# Fitting a helical minibinder to a DUF4303 protein

The target, a DUF4303 domain-containing protein from Xanthocytophaga, presented a mixed chemical problem. Its site set acidic, basic and polar groups among aromatic rings and leucines, so a binder had to cover nonpolar surface while accommodating the charges beside it.

Target sequence: MQPFDFNLFRQQVKEATQNALIEATRQYTGEVCAFALYSDEGVLTLSPAVNTLSYLQKQQAEDPDNTEYYQWSPAEWKNEGNLATEDFNQLSALLRNTVLGKTYTESFPRFRENVFETVVSVLEEMRKENWFQNMILVFTITDYDNPRKESNWIKRLNDSVHAENFRLWRHSWG

Starting binder sequence: MDLRIRRLYGIVKHHAKTLRFILEDQPDLDPEFRERLREAYREALRIVRELAEILGEDEDDDRFFRRYRPV

In silico complex, binder last:
């Protein structure tokens, strides 16, 4: 059994994300306004999501008191997990095999941190390569409640205006 | 709308998906542990349905309920 290969994982995440973007821009011509990768605290899945401007505006019109929730929450977006499904199923199975098989060599919290950092760094790189254009870009954890870390990820991936809007909204939860 | 309930709905849906994937792609699990995961999956689905009812979500229009059925 070989140790988890973070370099190969990084390459595979980038390729899967490129494929998801190609599918999304083909399927939602001219409409994609947000892209996300999301995982869980157990590091058992990695999934893409995209939102479209018309879908976002519809939800915000129907619930105008919660506009930032719809802006930043991939669970509410137009396409949750139905892009590049073979690629992300393979990545998620790799993560499950590693975590449940306990083939990682560091502590689990350290392994988790390294996986999440790898994913965020791919998104940062692809942003610099202009893959996302003017999209909102999100990495998040579906069962996570760490406003400081969530805000830092958003800040790394977005312009300062959007990042400050996220921070203010996220801290308004109480 | 109560955003905490809506957020919980998304979390439990994700939890259910993860349990189903484990049940599908981890064939070598201890049989007793596998049965406990199956029970957890069924309970997660029950909770998602209760939350959907609270939120007014239509189960017939949601792809989640078509894909993730009790096993």

All structures and outcomes described here were predicted by computation, and none was measured. The 71-residue binder met the target mainly through its first helix and the following loop. At each step, a script made one or two replacements in the best design so far.

## Around target R96 and E76

In the first step, D25E made predicted binding much weaker. Binder D25, late in the first helix, had formed a salt bridge with target R96. Glutamate kept the charge but added a methylene group, and the complex could no longer be placed reliably. This suggested that reach mattered as well as charge. D25 was retained.

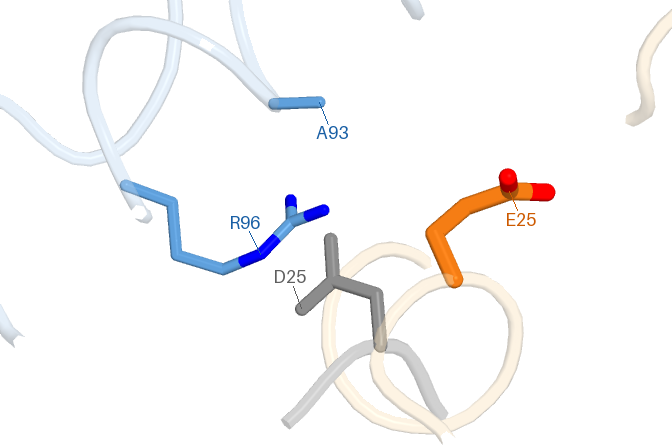
D25E near target A93 and R96, with the old side chain gray, the new one orange and target residues blue. These views use one predicted model apiece and draw its polar contacts as dashes; the description keeps to bonds found in a majority of the models.

The expected effect of R6K/R63I on affinity was strongly detrimental. Binder R6, early in the first helix, had rested against target Y69 and paired with target E76, while binder R63, in the third helix, only grazed target N82. No dependable binding mode emerged. Lysine may have substituted poorly for arginine's broad guanidinium group, but the two replacements could not be separated, and both were dropped.

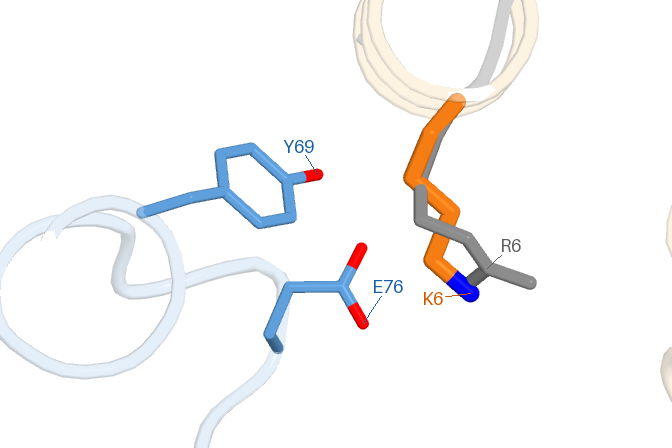
R6K near target Y69 and E76, with the variant laid onto the earlier design's pose.

Relative to the best design so far, G10H made the modelled interaction much stronger. Glycine, one helical turn beyond binder R6, had made no lasting contact. Histidine reached target A75 and E76 and hydrogen-bonded to the latter, apparently filling vacant space while giving the carboxylate another partner. G10H was carried forward.

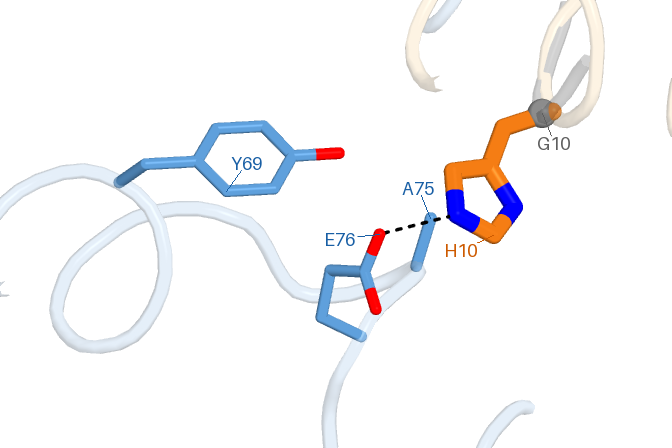
G10H beside target Y69, A75 and E76.

Predicted affinity following H10A turned out lower. Alanine only brushed target A75 and T142 and lost the hydrogen bond to target E76. Since alanine favors helices, histidine's advantage probably came from its contacts more than from the removal of a flexible glycine. H10 stayed.

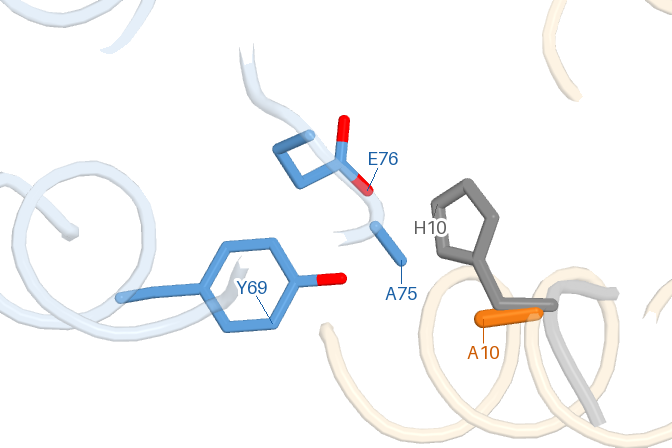
H10A beside target Y69, A75 and E76.

The next replacement was D25G, and predicted binding was impaired. The salt bridge to target R96 gave way to a faint contact. Binder F21 gained contact with target S92, but binder H14 lost its hold on target T45, hydrogen bond included. The contacts did not explain why removing the side chain cost less than lengthening it. The aspartate was kept.

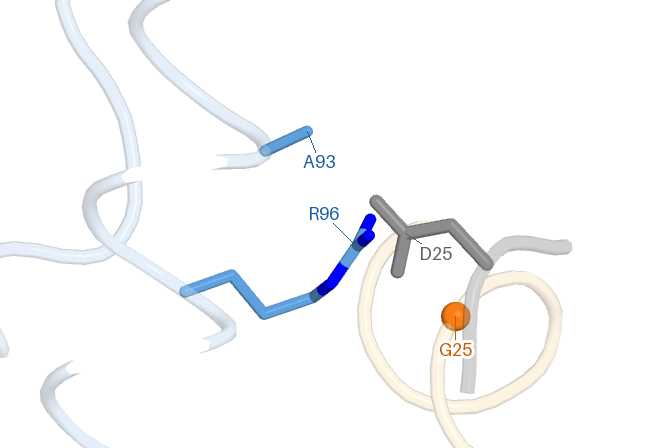
D25G near target A93 and R96.

R6H made computed binding far weaker and was discarded. Arginine had supplied a salt bridge to target E76, and with histidine no credible complex was found. Histidine is shorter and mostly neutral, so this single replacement suggested a need for arginine's reach and charge.

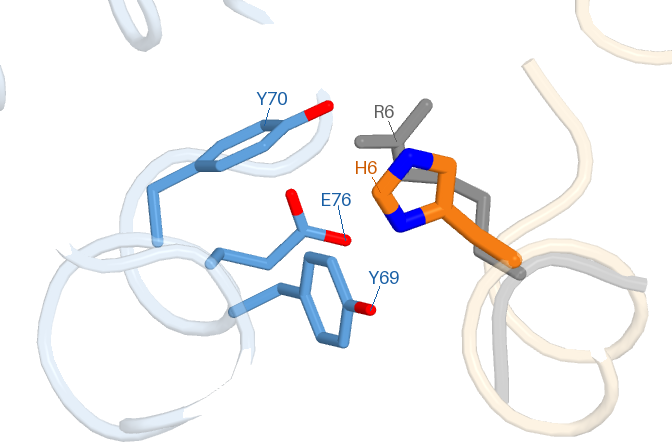
R6H near target Y69, Y70 and E76, with the variant laid onto the earlier design's pose.

## The two ends of the contact helix

No appreciable effect on affinity was expected from I22T. Binder I22, late in the helix, had lain against target L100. The smaller, more polar threonine only skimmed target R96 and L100, and binder D25 fitted less closely against that arginine. Close hydrophobic contact here seemed dispensable, but with nothing gained, I22 remained.

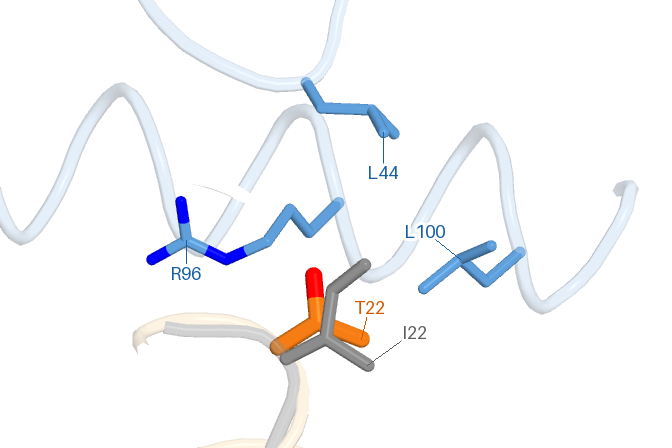
I22T among target L44, R96 and L100.

Compared with the best design so far, R7L/I22W greatly weakened the predicted interaction. Binder R7 had lain against the ring of target W173, a favorable setting for arginine, and binder I22 against target L100. The variant had no well-defined placement. Losing the arginine or introducing a bulky indole could each have been responsible, and neither replacement was kept.

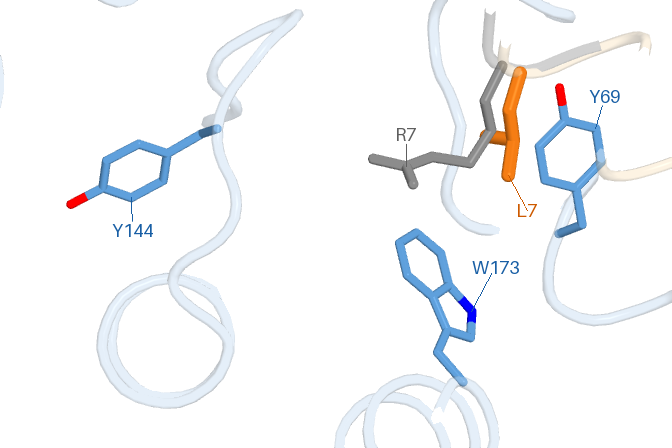
R7L near target Y69, Y144 and W173.

After M1P/L3V, predicted affinity was higher. At the binder's amino terminus, methionine had made no stable contact, whereas proline met target D63. Valine preserved leucine's contacts with target N66 and Y69, and binder R7 gained a hydrogen bond to the backbone of target Y144. A more compact, rigid terminus may have seated the helix better, although neither replacement could be credited alone. Both were carried forward.

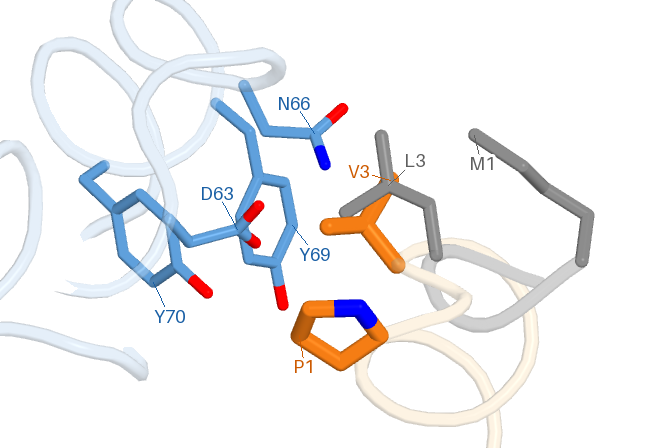
M1P and L3V beside target D63, N66, Y69 and Y70.

The binder was next changed by Q26H/D62E, which impaired modelled binding. Binder Q26, in the loop after the helix, had hydrogen-bonded to target N97 and touched target L100. Histidine touched both but lost the bond, and binder D25 sat less snugly against target R96. Binder position 62, in the third helix, had no regular target contact in either form. The missing bond was thus the likelier cause, though unproven, and the pair was dropped.

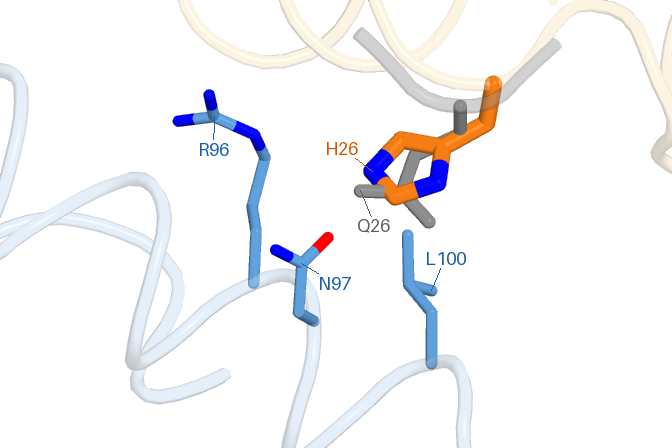
Q26H beside target R96, N97 and L100.

## The middle of the helix and its neighbors

R6Y/H14Y made predicted binding much weaker. Tyrosine at binder position 6 still touched target Y69 but could not form the salt bridge to target E76. At position 14, in mid-helix, tyrosine kept histidine's contacts with target Y38, T45 and T142, including the hydrogen bond to T45, and added target D40. The lost charge pair was a plausible cause, consistent with R6H, but H14Y was never tested alone. Both were set aside.

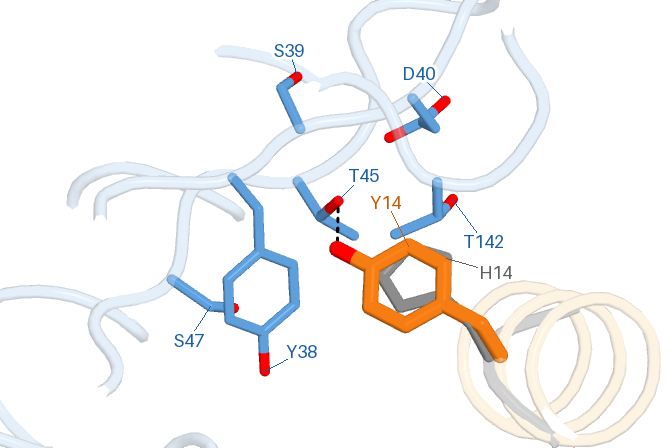
H14Y among target Y38, S39, D40, T45, S47 and T142.

The computed effect of H10M/I11K on affinity was detrimental. Methionine still covered target A75 and E76, but without histidine's hydrogen bond. Lysine touched target D143, as isoleucine had, yet formed no salt bridge. Binder H14 exchanged target Y38 for contact and a hydrogen bond with target D40, while binder R7 lost its bond to target Y144. Bulk alone at position 10 may have been insufficient, although lysine could have shared the blame. The pair was not kept.

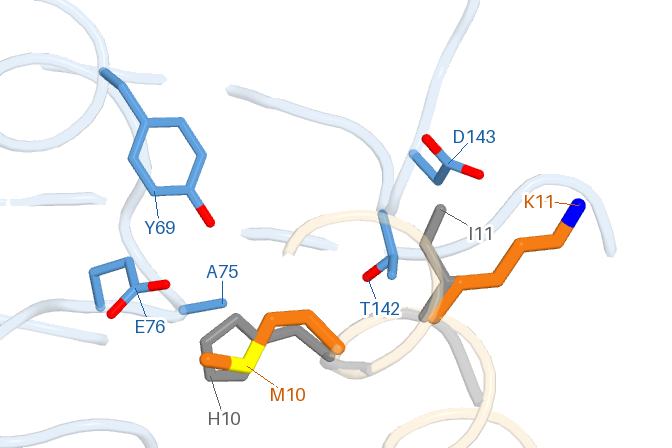
H10M and I11K near target Y69, A75, E76, T142 and D143.

Against the best design so far, R6I/D25L made the expected interaction far weaker. Nonpolar side chains replaced the binder's partners for target E76 and R96, and the binder found no convincing position. Both sites had already proved sensitive singly, and the variant was abandoned.

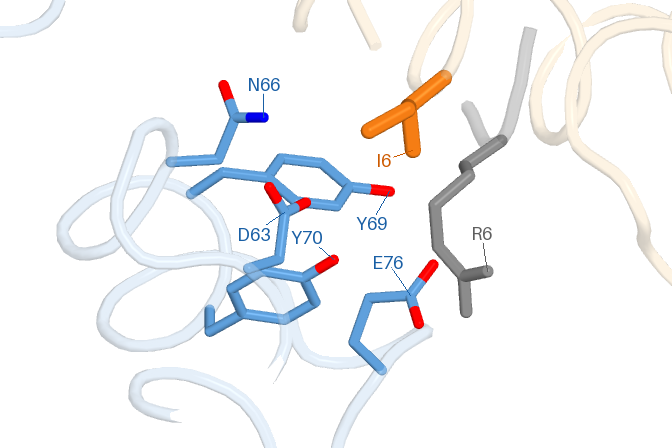
R6I near target D63, N66, Y69, Y70 and E76.

Predicted affinity following I11R/I22Y was much lower. Arginine added a salt bridge to isoleucine's contact with target D143, and tyrosine still met target L100. However, the binder shifted. Its R6 drew closer to target E76 and its H14 to target D40, but H14 lost target Y38 and the hydrogen bond to target T45, and its R7 lost the bond to target Y144. The new charge pair apparently could not offset this rearrangement, whichever replacement caused it. Neither was retained.

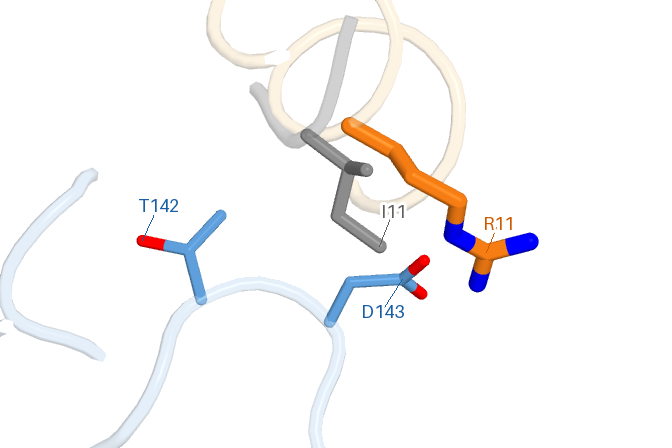
I11R beside target T142 and D143.

## The patch at target R96, N97 and L100

The replacement Q26F was followed by a decline in predicted binding. Phenylalanine kept the contact with target L100 but could not hydrogen-bond to target N97. Binder D25 loosened against target R96, binder F21 reached target T45, and binder H14 again traded target Y38 for a bond to target D40. Together with the earlier histidine variant, this pointed to the value of glutamine's amide. Q26 stayed.

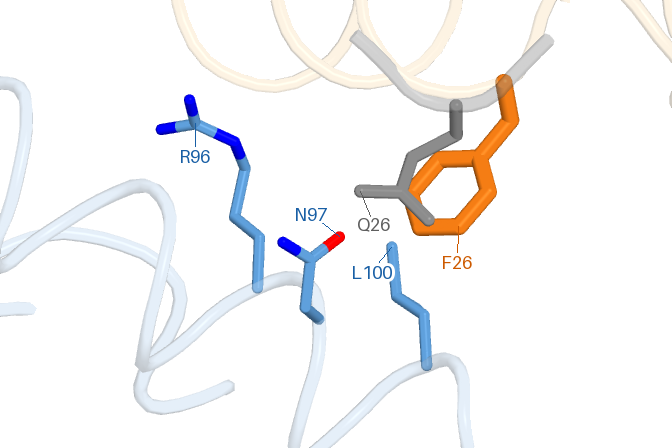
Q26F beside target R96, N97 and L100.

F21M/I22V made predicted binding essentially no different. Methionine took over phenylalanine's contact with target R96, and valine took over isoleucine's with target L100. Modest nonpolar side chains seemed sufficient at this end of the helix, but the best design so far was not displaced.

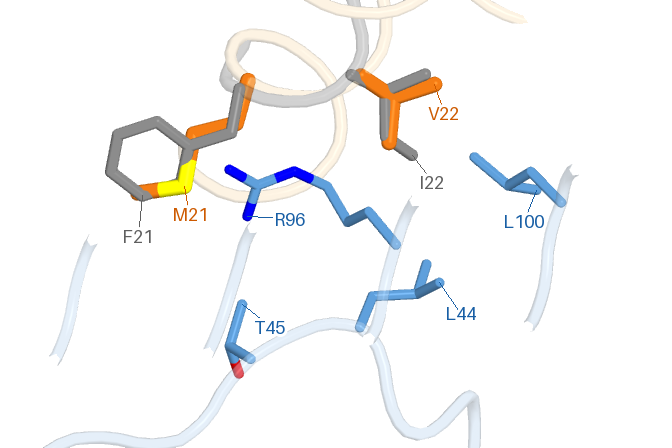
F21M and I22V near target L44, T45, R96 and L100.

The expected effect of F21Y/D25A on affinity was strongly detrimental. Tyrosine kept the contact with target R96 and added target T45, but alanine gave up the salt bridge to R96 and only grazed target L100. Binder Q26 lost its hydrogen bond to target N97, and binder H14 moved from target Y38 toward D40. The loss of aspartate probably contributed, though the tyrosine's share was unknown. Both replacements were dropped.

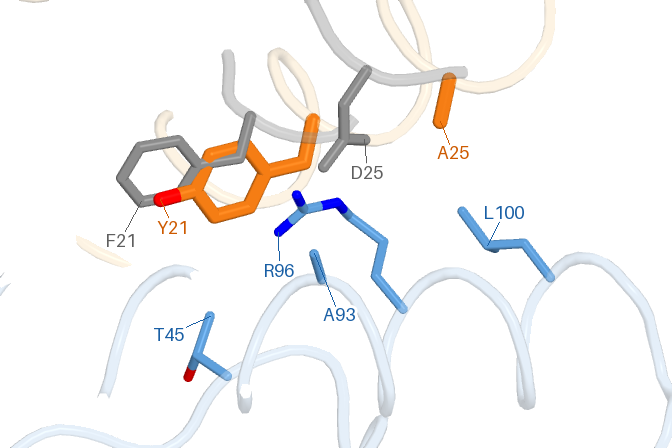
F21Y and D25A near target T45, A93, R96 and L100.

## What the target asks of a binder

The best design overall carried M1P/L3V/G10H. It was predicted to bind much more strongly than the starting design, through a confidently modelled interface.

Final binder sequence: PDVRIRRLYHIVKHHAKTLRFILEDQPDLDPEFRERLREAYREALRIVRELAEILGEDEDDDRFFRRYRPV

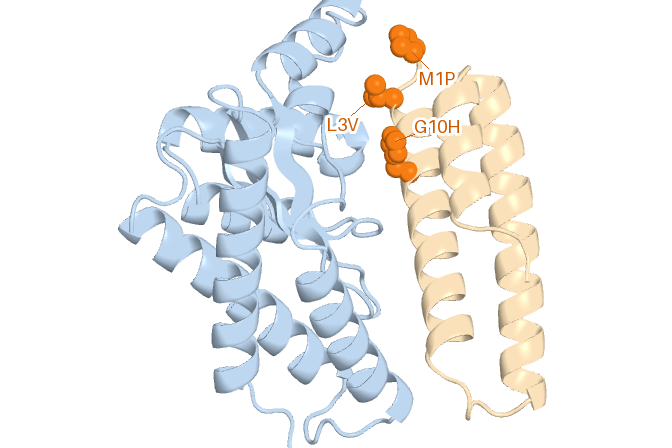
The final complex, with the target pale blue, the binder pale orange and the side chains at M1P, L3V and G10H as orange spheres.

The predictions favored a helix with well-matched polar anchors near both ends. Toward the amino terminus, binder R6 and H10 engaged target E76 through a salt bridge and a hydrogen bond. At the other end, binder D25 paired with target R96, and binder Q26 hydrogen-bonded to target N97. Every variant that replaced one of these four residues fared worse, even when the charge was conserved.

The remaining contacts were supported less directly. Proline and valine at binder positions 1 and 3 were favored as a pair, beside target D63, N66 and Y69. The best design also kept R7 against target W173 and Y144, I11 against target D143, H14 against target Y38, T45 and T142, and T18 against target L44. Binder positions 21 and 22 were more tolerant, accepting methionine and valine together, or threonine at 22.

The predictions argued against exchanging the polar anchors for nonpolar side chains, lengthening the aspartate at 25, or leaving position 10 small. Basic residues at 11 and large aromatics at 22 also warranted caution, although they appeared only in paired replacements. An added contact was no assurance of higher predicted affinity when existing hydrogen bonds were lost along with it.